Scientist: The feature that stands out at this site is a tryptophan at the very end of the target chain, with a wide aromatic face for a binder to cover. The target is an aromatic ring hydroxylase from Pseudomonadota, possibly one domain of it, and the binder is a nanobody.
Target sequence: MMTDLADLAREALKQVYDPEAGVNIVDMGLIYDIAEENGGVRVVMTLTSEGCPAASQILVAVEEAIANLPGSPTPDVRITFDPPWTPEMITADGRALLRW
Starting nanobody: QVQLQESGGGLVQAGGSLRLSCAASGRTFSIKMMGWFRQAPGKEREFVAAIYLSIGFTNYADSVKGRFTISRDNAKNTVYLQMNSLKPEDTAVYYCAAKVRIRPDYDEDYWGQGTQVTVSS

The predicted pose of the binder on its target:
Amino acid sequence: MMTDLADLAREALKQVYDPEAGVNIVDMGLIYDIAEENGGVRVVMTLTSEGCPAASQILVAVEEAIANLPGSPTPDVRITFDPPWTPEMITADGRALLRW
Amino acid sequence: QVQLQESGGGLVQAGGSLRLSCAASGRTFSIKMMGWFRQAPGKEREFVAAIYLSIGFTNYADSVKGRFTISRDNAKNTVYLQMNSLKPEDTAVYYCAAKVRIRPDYDEDYWGQGTQVTVSS
Repeated sequence: MMTDLADLAREALKQVYDPEAGVNIVDMGLIYDIAEENGGVRVVMTLTSEGCPAASQILVAVEEAIANLPGSPTPDVRITFDPPWTPEMITADGRALLRW
Repeated sequence: QVQLQESGGGLVQAGGSLRLSCAASGRTFSIKMMGWFRQAPGKEREFVAAIYLSIGFTNYADSVKGRFTISRDNAKNTVYLQMNSLKPEDTAVYYCAAKVRIRPDYDEDYWGQGTQVTVSS
């Protein structure tokens, strides 16, 4: 059994996809931090580029995924490019999905 | 449909370098990945390197890691394979390949005609 809300959030975010890559945002390495705070969940994340056309689509999906967790926690999603994302951040599972 | 044209092959001494190019034409906006495969006489075609064009993710066969580098120029619809520290074992016909998204759940592979790389000792 998962022991905290941040673990549940990370699992739920595997259902949110980067439409350009076709890989979920956790496996793409886009999640920098998840923390429980004051009855909500803060997510610090990035995008593959600063001009990502899917940014608002991904943001809404992340907020929905958090709000659907037990207790309906308030989502606090923050986008940062410090550090900027690099392909080295893709997880082993994400790399398997992107291989030929 | 996509057409692929390789260039840059040739004869080189062991320890030398070559740079292969592959220019794509046709429906290039549908290309999701481009890469290189090679086939030596009497052997099956093997993967060398690939790049996922939208995000720049690269992958290499173990036998070429640290020696070969794939790169892209999206404005020219071209990928390059920089081959350094060449060995006689790298001798093969090198084929450019493109993985083209036809529909959301369906990709097709397209192949160039190949360019010969010969590494002499």
How does the starting design use that tryptophan?

Colleague: Structures and outcomes here are all computed, not measured, so real binding could turn out differently. In the model, the target's Trp100 is covered by the binder's Met33 from the first binding loop, Phe37 from the framework, and Ala97, Lys99 and Asp109 from the third loop. The second loop reaches the rest of the site. Its Ile55 sits against the target's Met28, Trp85 and Leu98, Phe57 lies on Ile90, Arg95 and Leu98, Asn59 rests on Arg99, and Tyr52 touches Ala21 and Leu98 while its side chain hydrogen-bonds to the backbone of Ala21. Numbering simply runs along each chain.

Scientist: With that as the baseline, take the first mutant: threonine in place of Gly35 and asparagine in place of Tyr52. Is the pair tolerated without loss of affinity?

Colleague: No, a large loss of affinity is predicted. Gly35, in the first loop, only grazes the target's Trp100, while Tyr52 makes the contacts with Ala21 and Leu98. Asparagine is smaller and has no ring, which may cost that packing, but the mutant's placement is too uncertain to read its contacts. Nor can the two mutations be separated. The baseline stays.

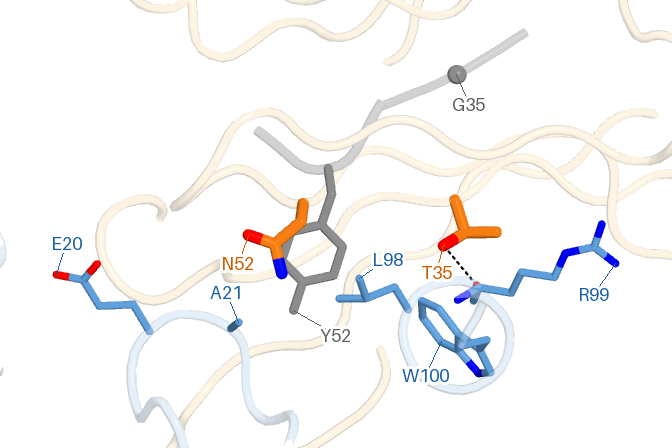
Asparagine in place of Tyr52 and threonine in place of Gly35, old side chains gray, new ones orange, and target residues including Ala21, Leu98 and Trp100 blue. In every panel, a dashed line is a polar contact in that particular model; the description keeps to bonds found in a majority of the models.

Scientist: Leucine in place of Gly35 with methionine in place of Asp109: keep or toss, binding-wise?

Colleague: Toss; binding is predicted to worsen greatly. Asp109 lies against the target's Trp100 in the baseline, and methionine removes its negative charge. Leucine adds bulk where glycine had no side chain. Either could be to blame, and the model gives no dependable contacts for the mutant. The baseline is unchanged.

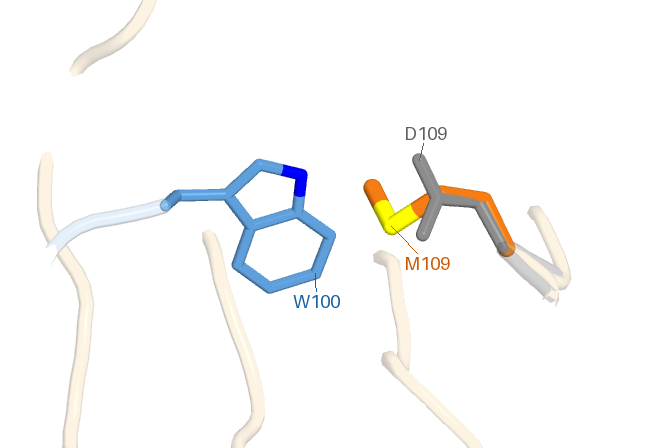
Methionine in place of Asp109, laid onto the earlier design's pose, beside the target's Trp100.

Scientist: Is the mutant with phenylalanine in place of Met34 predicted to strengthen or weaken binding to the target?

Colleague: Predicted to weaken it, plainly but not drastically. Met34 is in the first loop and has only a slight contact with the target's Trp100; phenylalanine has the same slight contact. The contacts therefore don't explain the result. A stiffer aromatic ring may fit less well among the binder's own residues, but that is a guess. The baseline stays.

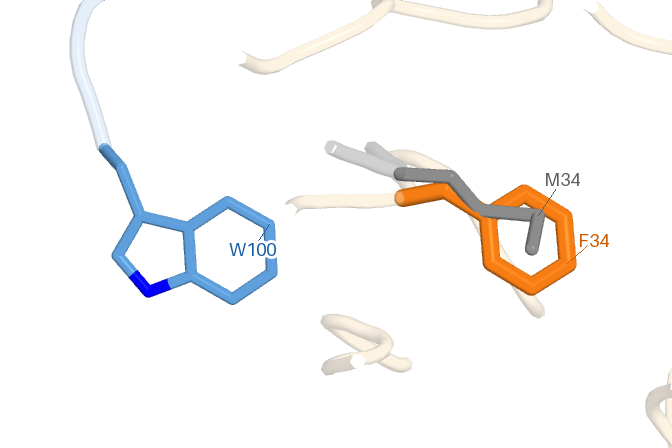
Phenylalanine in place of Met34, near the target's Trp100.

Scientist: Could serine in place of Ile55, together with aspartate in place of Asn59, weaken the interaction with the target?

Colleague: Yes, it likely weakens it, and by a lot. Ile55 fills a greasy patch formed by the target's Met28, Trp85 and Leu98, and serine is small and polar, a poor match for it. Aspartate would bring a negative charge near the target's Arg99, which sounds favorable, but no reliable contacts emerge for either new residue. The pair alone can't show what aspartate does. The baseline holds.

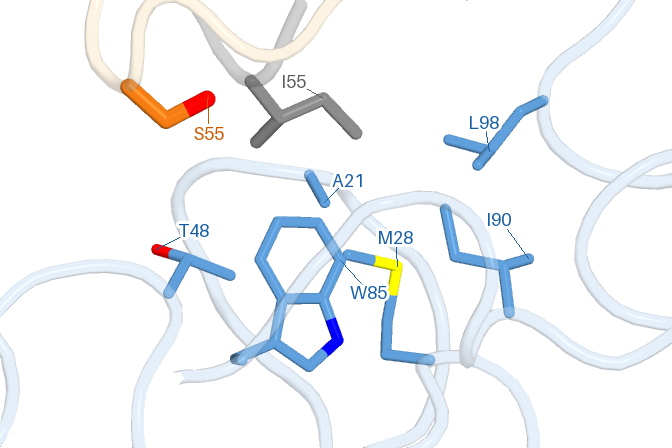
Serine in place of Ile55, with target residues including Met28, Trp85 and Leu98.

Scientist: Then serine in place of Ile55 by itself, with Asn59 kept. Is that tolerated without loss of affinity?

Colleague: No, affinity is again predicted to drop sharply. So serine at 55 is enough to do serious damage without any change at 59. The likely reason is the loss of greasy surface against Met28, Trp85 and Leu98, though the mutant's own contacts remain unclear. What aspartate contributed to the previous pair is still open. The baseline keeps Ile55.

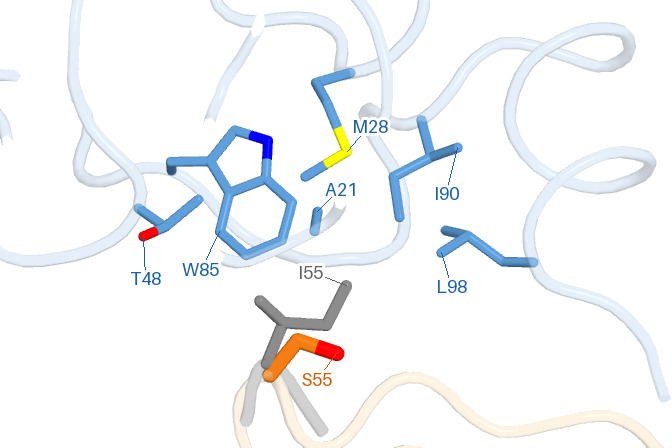
Serine in place of Ile55, laid onto the earlier design's pose, with target residues including Met28, Trp85 and Leu98.

Scientist: Methionine in place of Lys99: keep or toss, binding-wise?

Colleague: Toss; binding is predicted to worsen greatly. Lys99, in the third loop, lies along the target's Trp100. Methionine is also long and flexible but has no charge, so the loss suggests that lysine's positive charge matters beside this electron-rich ring. That is an inference, since the mutant's pose is unsettled. The baseline keeps Lys99.

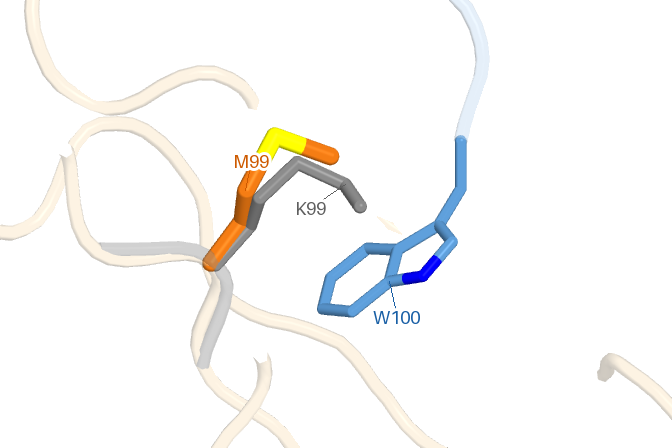
Methionine in place of Lys99, laid onto the earlier design's pose, beside the target's Trp100.

Scientist: Back to the second loop. Is the mutant with threonine in place of Ile55 predicted to strengthen or weaken binding to the target?

Colleague: Predicted to weaken it, and heavily. Threonine is branched like isoleucine, but it is smaller and carries a hydroxyl. Like serine, it probably offers too little greasy surface to the target's Met28, Trp85 and Leu98. No trustworthy contacts can be read for it. Ile55 remains in the baseline.

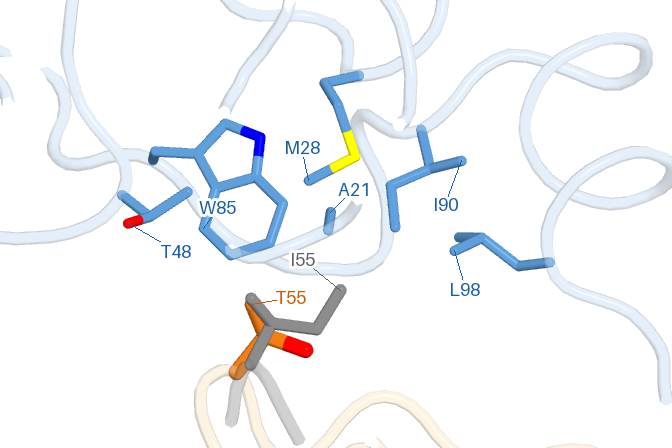
Threonine in place of Ile55, with target residues including Met28, Trp85 and Leu98.

Scientist: Could glutamate in place of Asn59 weaken the interaction with the target?

Colleague: Unlikely; it is predicted to strengthen it, by a plain margin. Asn59 sits at the edge of the second loop and rests on the target's Arg99. Glutamate keeps that packing and adds a salt bridge to the same arginine. Opposite charges are the natural explanation. Glu59 is carried into the new baseline.

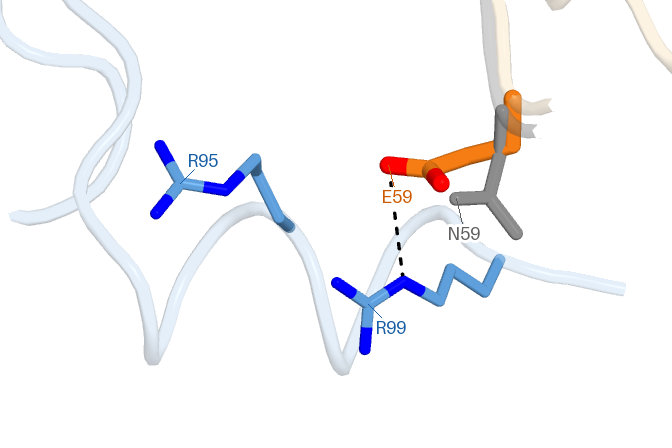
Glutamate in place of Asn59, with the target's Arg95 and Arg99.

Scientist: On that baseline, phenylalanine in place of Ile55. Is it tolerated without loss of affinity?

Colleague: Yes, and affinity is even predicted to improve, again plainly. Both side chains touch the target's Ala21, Met28, Thr48, Trp85 and Leu98, so the gain isn't a matter of new neighbors; a larger aromatic surface may cover the same patch better. Nearby, the binder's Tyr52 moves its hydrogen bond from the backbone of Ala21 to that of Leu98 and stops packing on Ala21. Ser54 loses a hydrogen bond to the backbone of Glu20. The prediction improves despite those losses, and Phe55 joins Glu59 in the baseline.

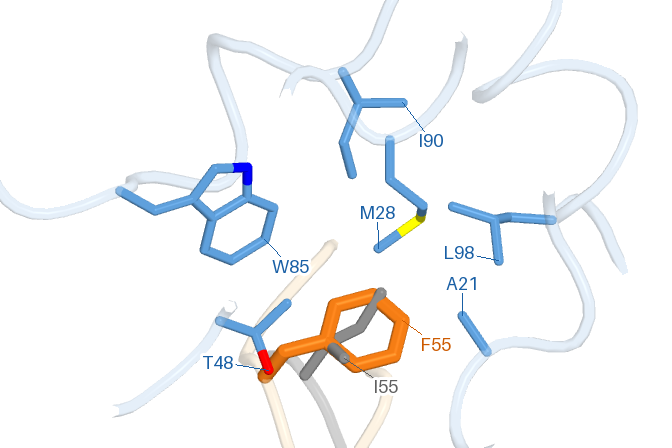
Phenylalanine in place of Ile55, with target residues including Met28, Thr48, Trp85 and Leu98.

Scientist: Tyrosine in place of Phe55, plus glycine in place of Asp109: keep or toss, binding-wise?

Colleague: Toss; binding is predicted to worsen by a wide margin. Tyrosine keeps the ring but adds a hydroxyl in a mostly greasy patch. Glycine removes the whole side chain of Asp109, which packs on the target's Trp100 and hydrogen-bonds to it in this baseline. Either loss could matter, and without a settled pose the blame can't be divided. Phe55 and Asp109 stay.

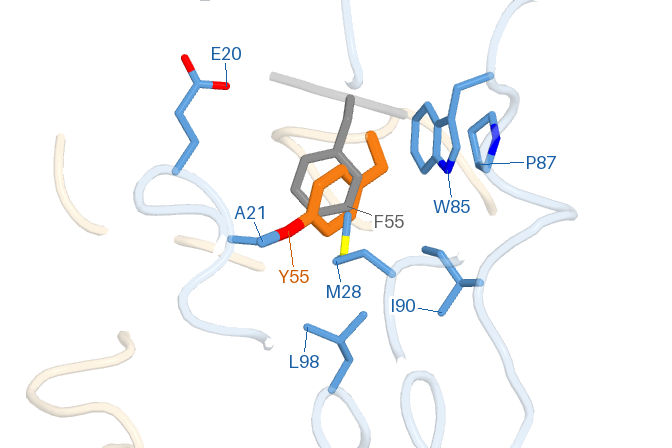
Tyrosine in place of Phe55, with target residues including Met28, Trp85 and Leu98.

Scientist: Is the mutant with tryptophan in place of both Tyr52 and Gly56 predicted to strengthen or weaken binding to the target?

Colleague: Predicted to weaken it greatly, even though some contacts look good. Trp52 keeps the hydrogen bond to the backbone of the target's Leu98, still packs on that residue, and adds packing on Ala21. Trp56 grazes Pro87 no more than Gly56 did. Meanwhile the binder's Phe55 loses its contact with Thr48. Two large side chains may crowd this loop, but which one does the harm is unknown. The baseline is unchanged.

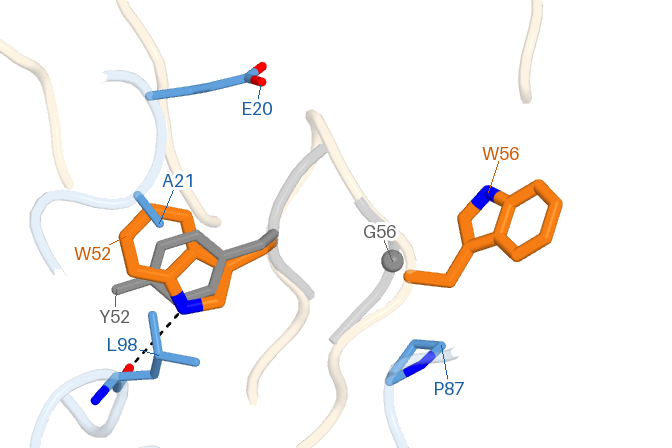
Tryptophan in place of Tyr52 and of Gly56, with target residues including Ala21, Pro87 and Leu98.

Scientist: Could glycine in place of Ala98, with tyrosine in place of Asp109, weaken the interaction with the target?

Colleague: Yes, it likely weakens it, by a plain margin. Tyr109 still packs on the target's Trp100 but lacks the hydrogen bond that Asp109 made to it. Position 98 has only a slight contact with Trp100 either way. Elsewhere, the binder's Ala50 no longer packs on Trp100, and Tyr52 loses its hydrogen bond to the backbone of Leu98. Those losses fit the weaker prediction, but they belong to the pair. The baseline stays.

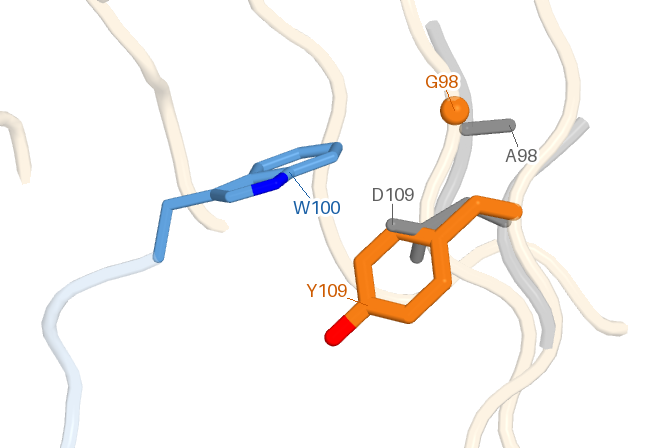
Tyrosine in place of Asp109 and glycine in place of Ala98, around the target's Trp100.

Scientist: Arginine in place of Lys32, in the first loop. Is it tolerated without loss of affinity?

Colleague: No, some affinity is predicted to be lost. Lys32 brushes the target's Ala21; arginine does too, and also brushes Glu20. The positive charge is kept, so charge alone doesn't account for the drop. Phe55 loses its contact with Thr48, perhaps because arginine is bulkier, but the contacts explain little here. Lys32 stays in the baseline.

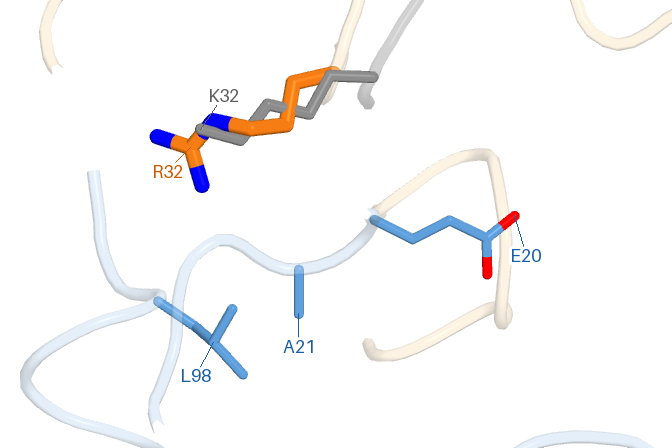
Arginine in place of Lys32, with the target's Glu20, Ala21 and Leu98.

Scientist: Serine in place of Ala50 and proline in place of Leu53: keep or toss, binding-wise?

Colleague: Keep; binding is predicted to improve plainly. The contacts don't say why. Ser50 only skims the target's Trp100, where Ala50 packed on it, and Asp109 loses its hydrogen bond to that tryptophan. Neither Leu53 nor Pro53 holds a steady contact with the target. Proline may stiffen the loop, but nothing here tests that or separates the two mutations. Both enter the baseline.

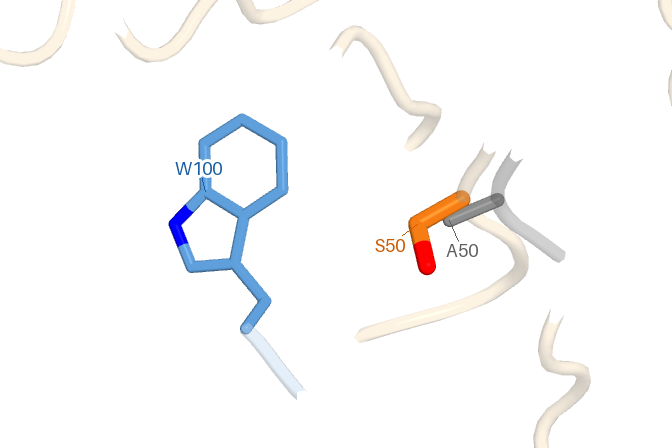
Serine in place of Ala50, beside the target's Trp100.

Scientist: In this new background, is the mutant with isoleucine in place of Phe55 predicted to strengthen or weaken binding to the target?

Colleague: Predicted to weaken it greatly. Phe55 touches the target's Ala21, Met28, Thr48, Trp85 and Leu98; Ile55 holds only Thr48 and Trp85. Tyr52 also loses its hydrogen bond to the backbone of Leu98. The smaller, non-aromatic side chain probably covers too little of the patch. Phe55 stays in the baseline.

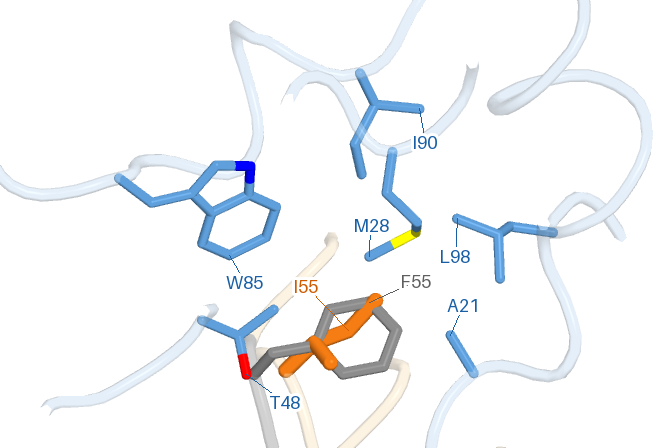
Isoleucine in place of Phe55, with target residues including Ala21, Met28, Trp85 and Leu98.

Scientist: Could phenylalanine in place of Tyr52 weaken the interaction with the target?

Colleague: Yes, it likely weakens it, by a plain margin. Phe52 still packs on the target's Leu98, but without tyrosine's hydroxyl the hydrogen bond to that residue's backbone is gone. This single mutation suggests that the polar group is worth having as well as the ring. The baseline keeps Tyr52.

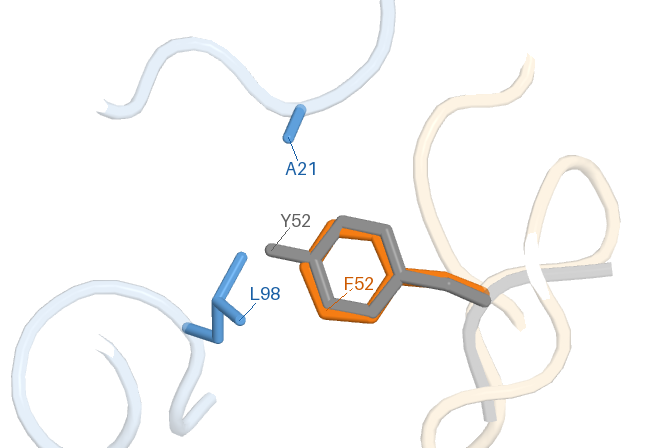
Phenylalanine in place of Tyr52, with the target's Ala21 and Leu98.

Scientist: So which design comes out best overall?

Colleague: The one carrying Ser50, Pro53, Phe55 and Glu59. It is predicted to bind far better than the starting design, with moderate confidence in its modelled interface.
Final nanobody: QVQLQESGGGLVQAGGSLRLSCAASGRTFSIKMMGWFRQAPGKEREFVASIYPSFGFTEYADSVKGRFTISRDNAKNTVYLQMNSLKPEDTAVYYCAAKVRIRPDYDEDYWGQGTQVTVSS

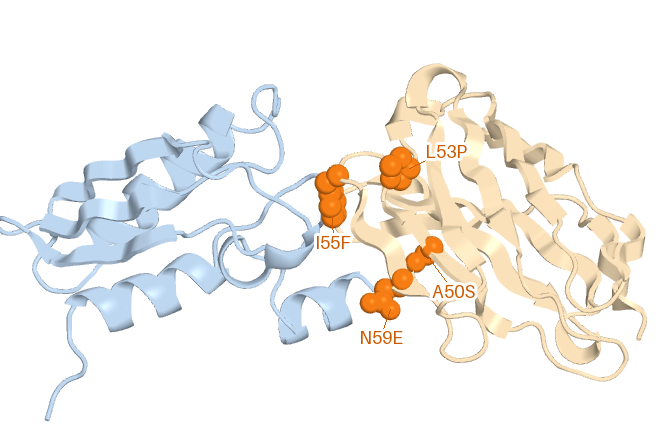
The whole final complex, target pale blue and binder pale orange, with the side chains that differ from the start as orange spheres.

Scientist: What does this target want from a binder, then?

Colleague: The predictions favor a large, greasy aromatic at 55, against Met28, Trp85 and Leu98. Phenylalanine beats isoleucine there in two backgrounds, and serine and threonine do badly; tyrosine was tried only alongside a change at 109, so it remains unresolved. At 59, they favor an acid long enough to pair with Arg99: glutamate does this, while aspartate was tried only beside the harmful Ser55. At 52, tyrosine suits the site by combining packing with a hydrogen bond.

Around Trp100, the predictions favor keeping Lys99, with its positive charge, and the surfaces of Met33, Phe37 and Ala97, which were never varied. Asp109 looks worth keeping too, but every change there came with another mutation. The same doubt covers Gly35, where both added side chains came in losing pairs. Lys32 and Met34 are best left alone, though their contacts don't show why. Ser50 and Pro53 are favored only as a pair. The main things to avoid are small polar residues at 55, an uncharged side chain at 99, and judging a mutation by its contact list alone.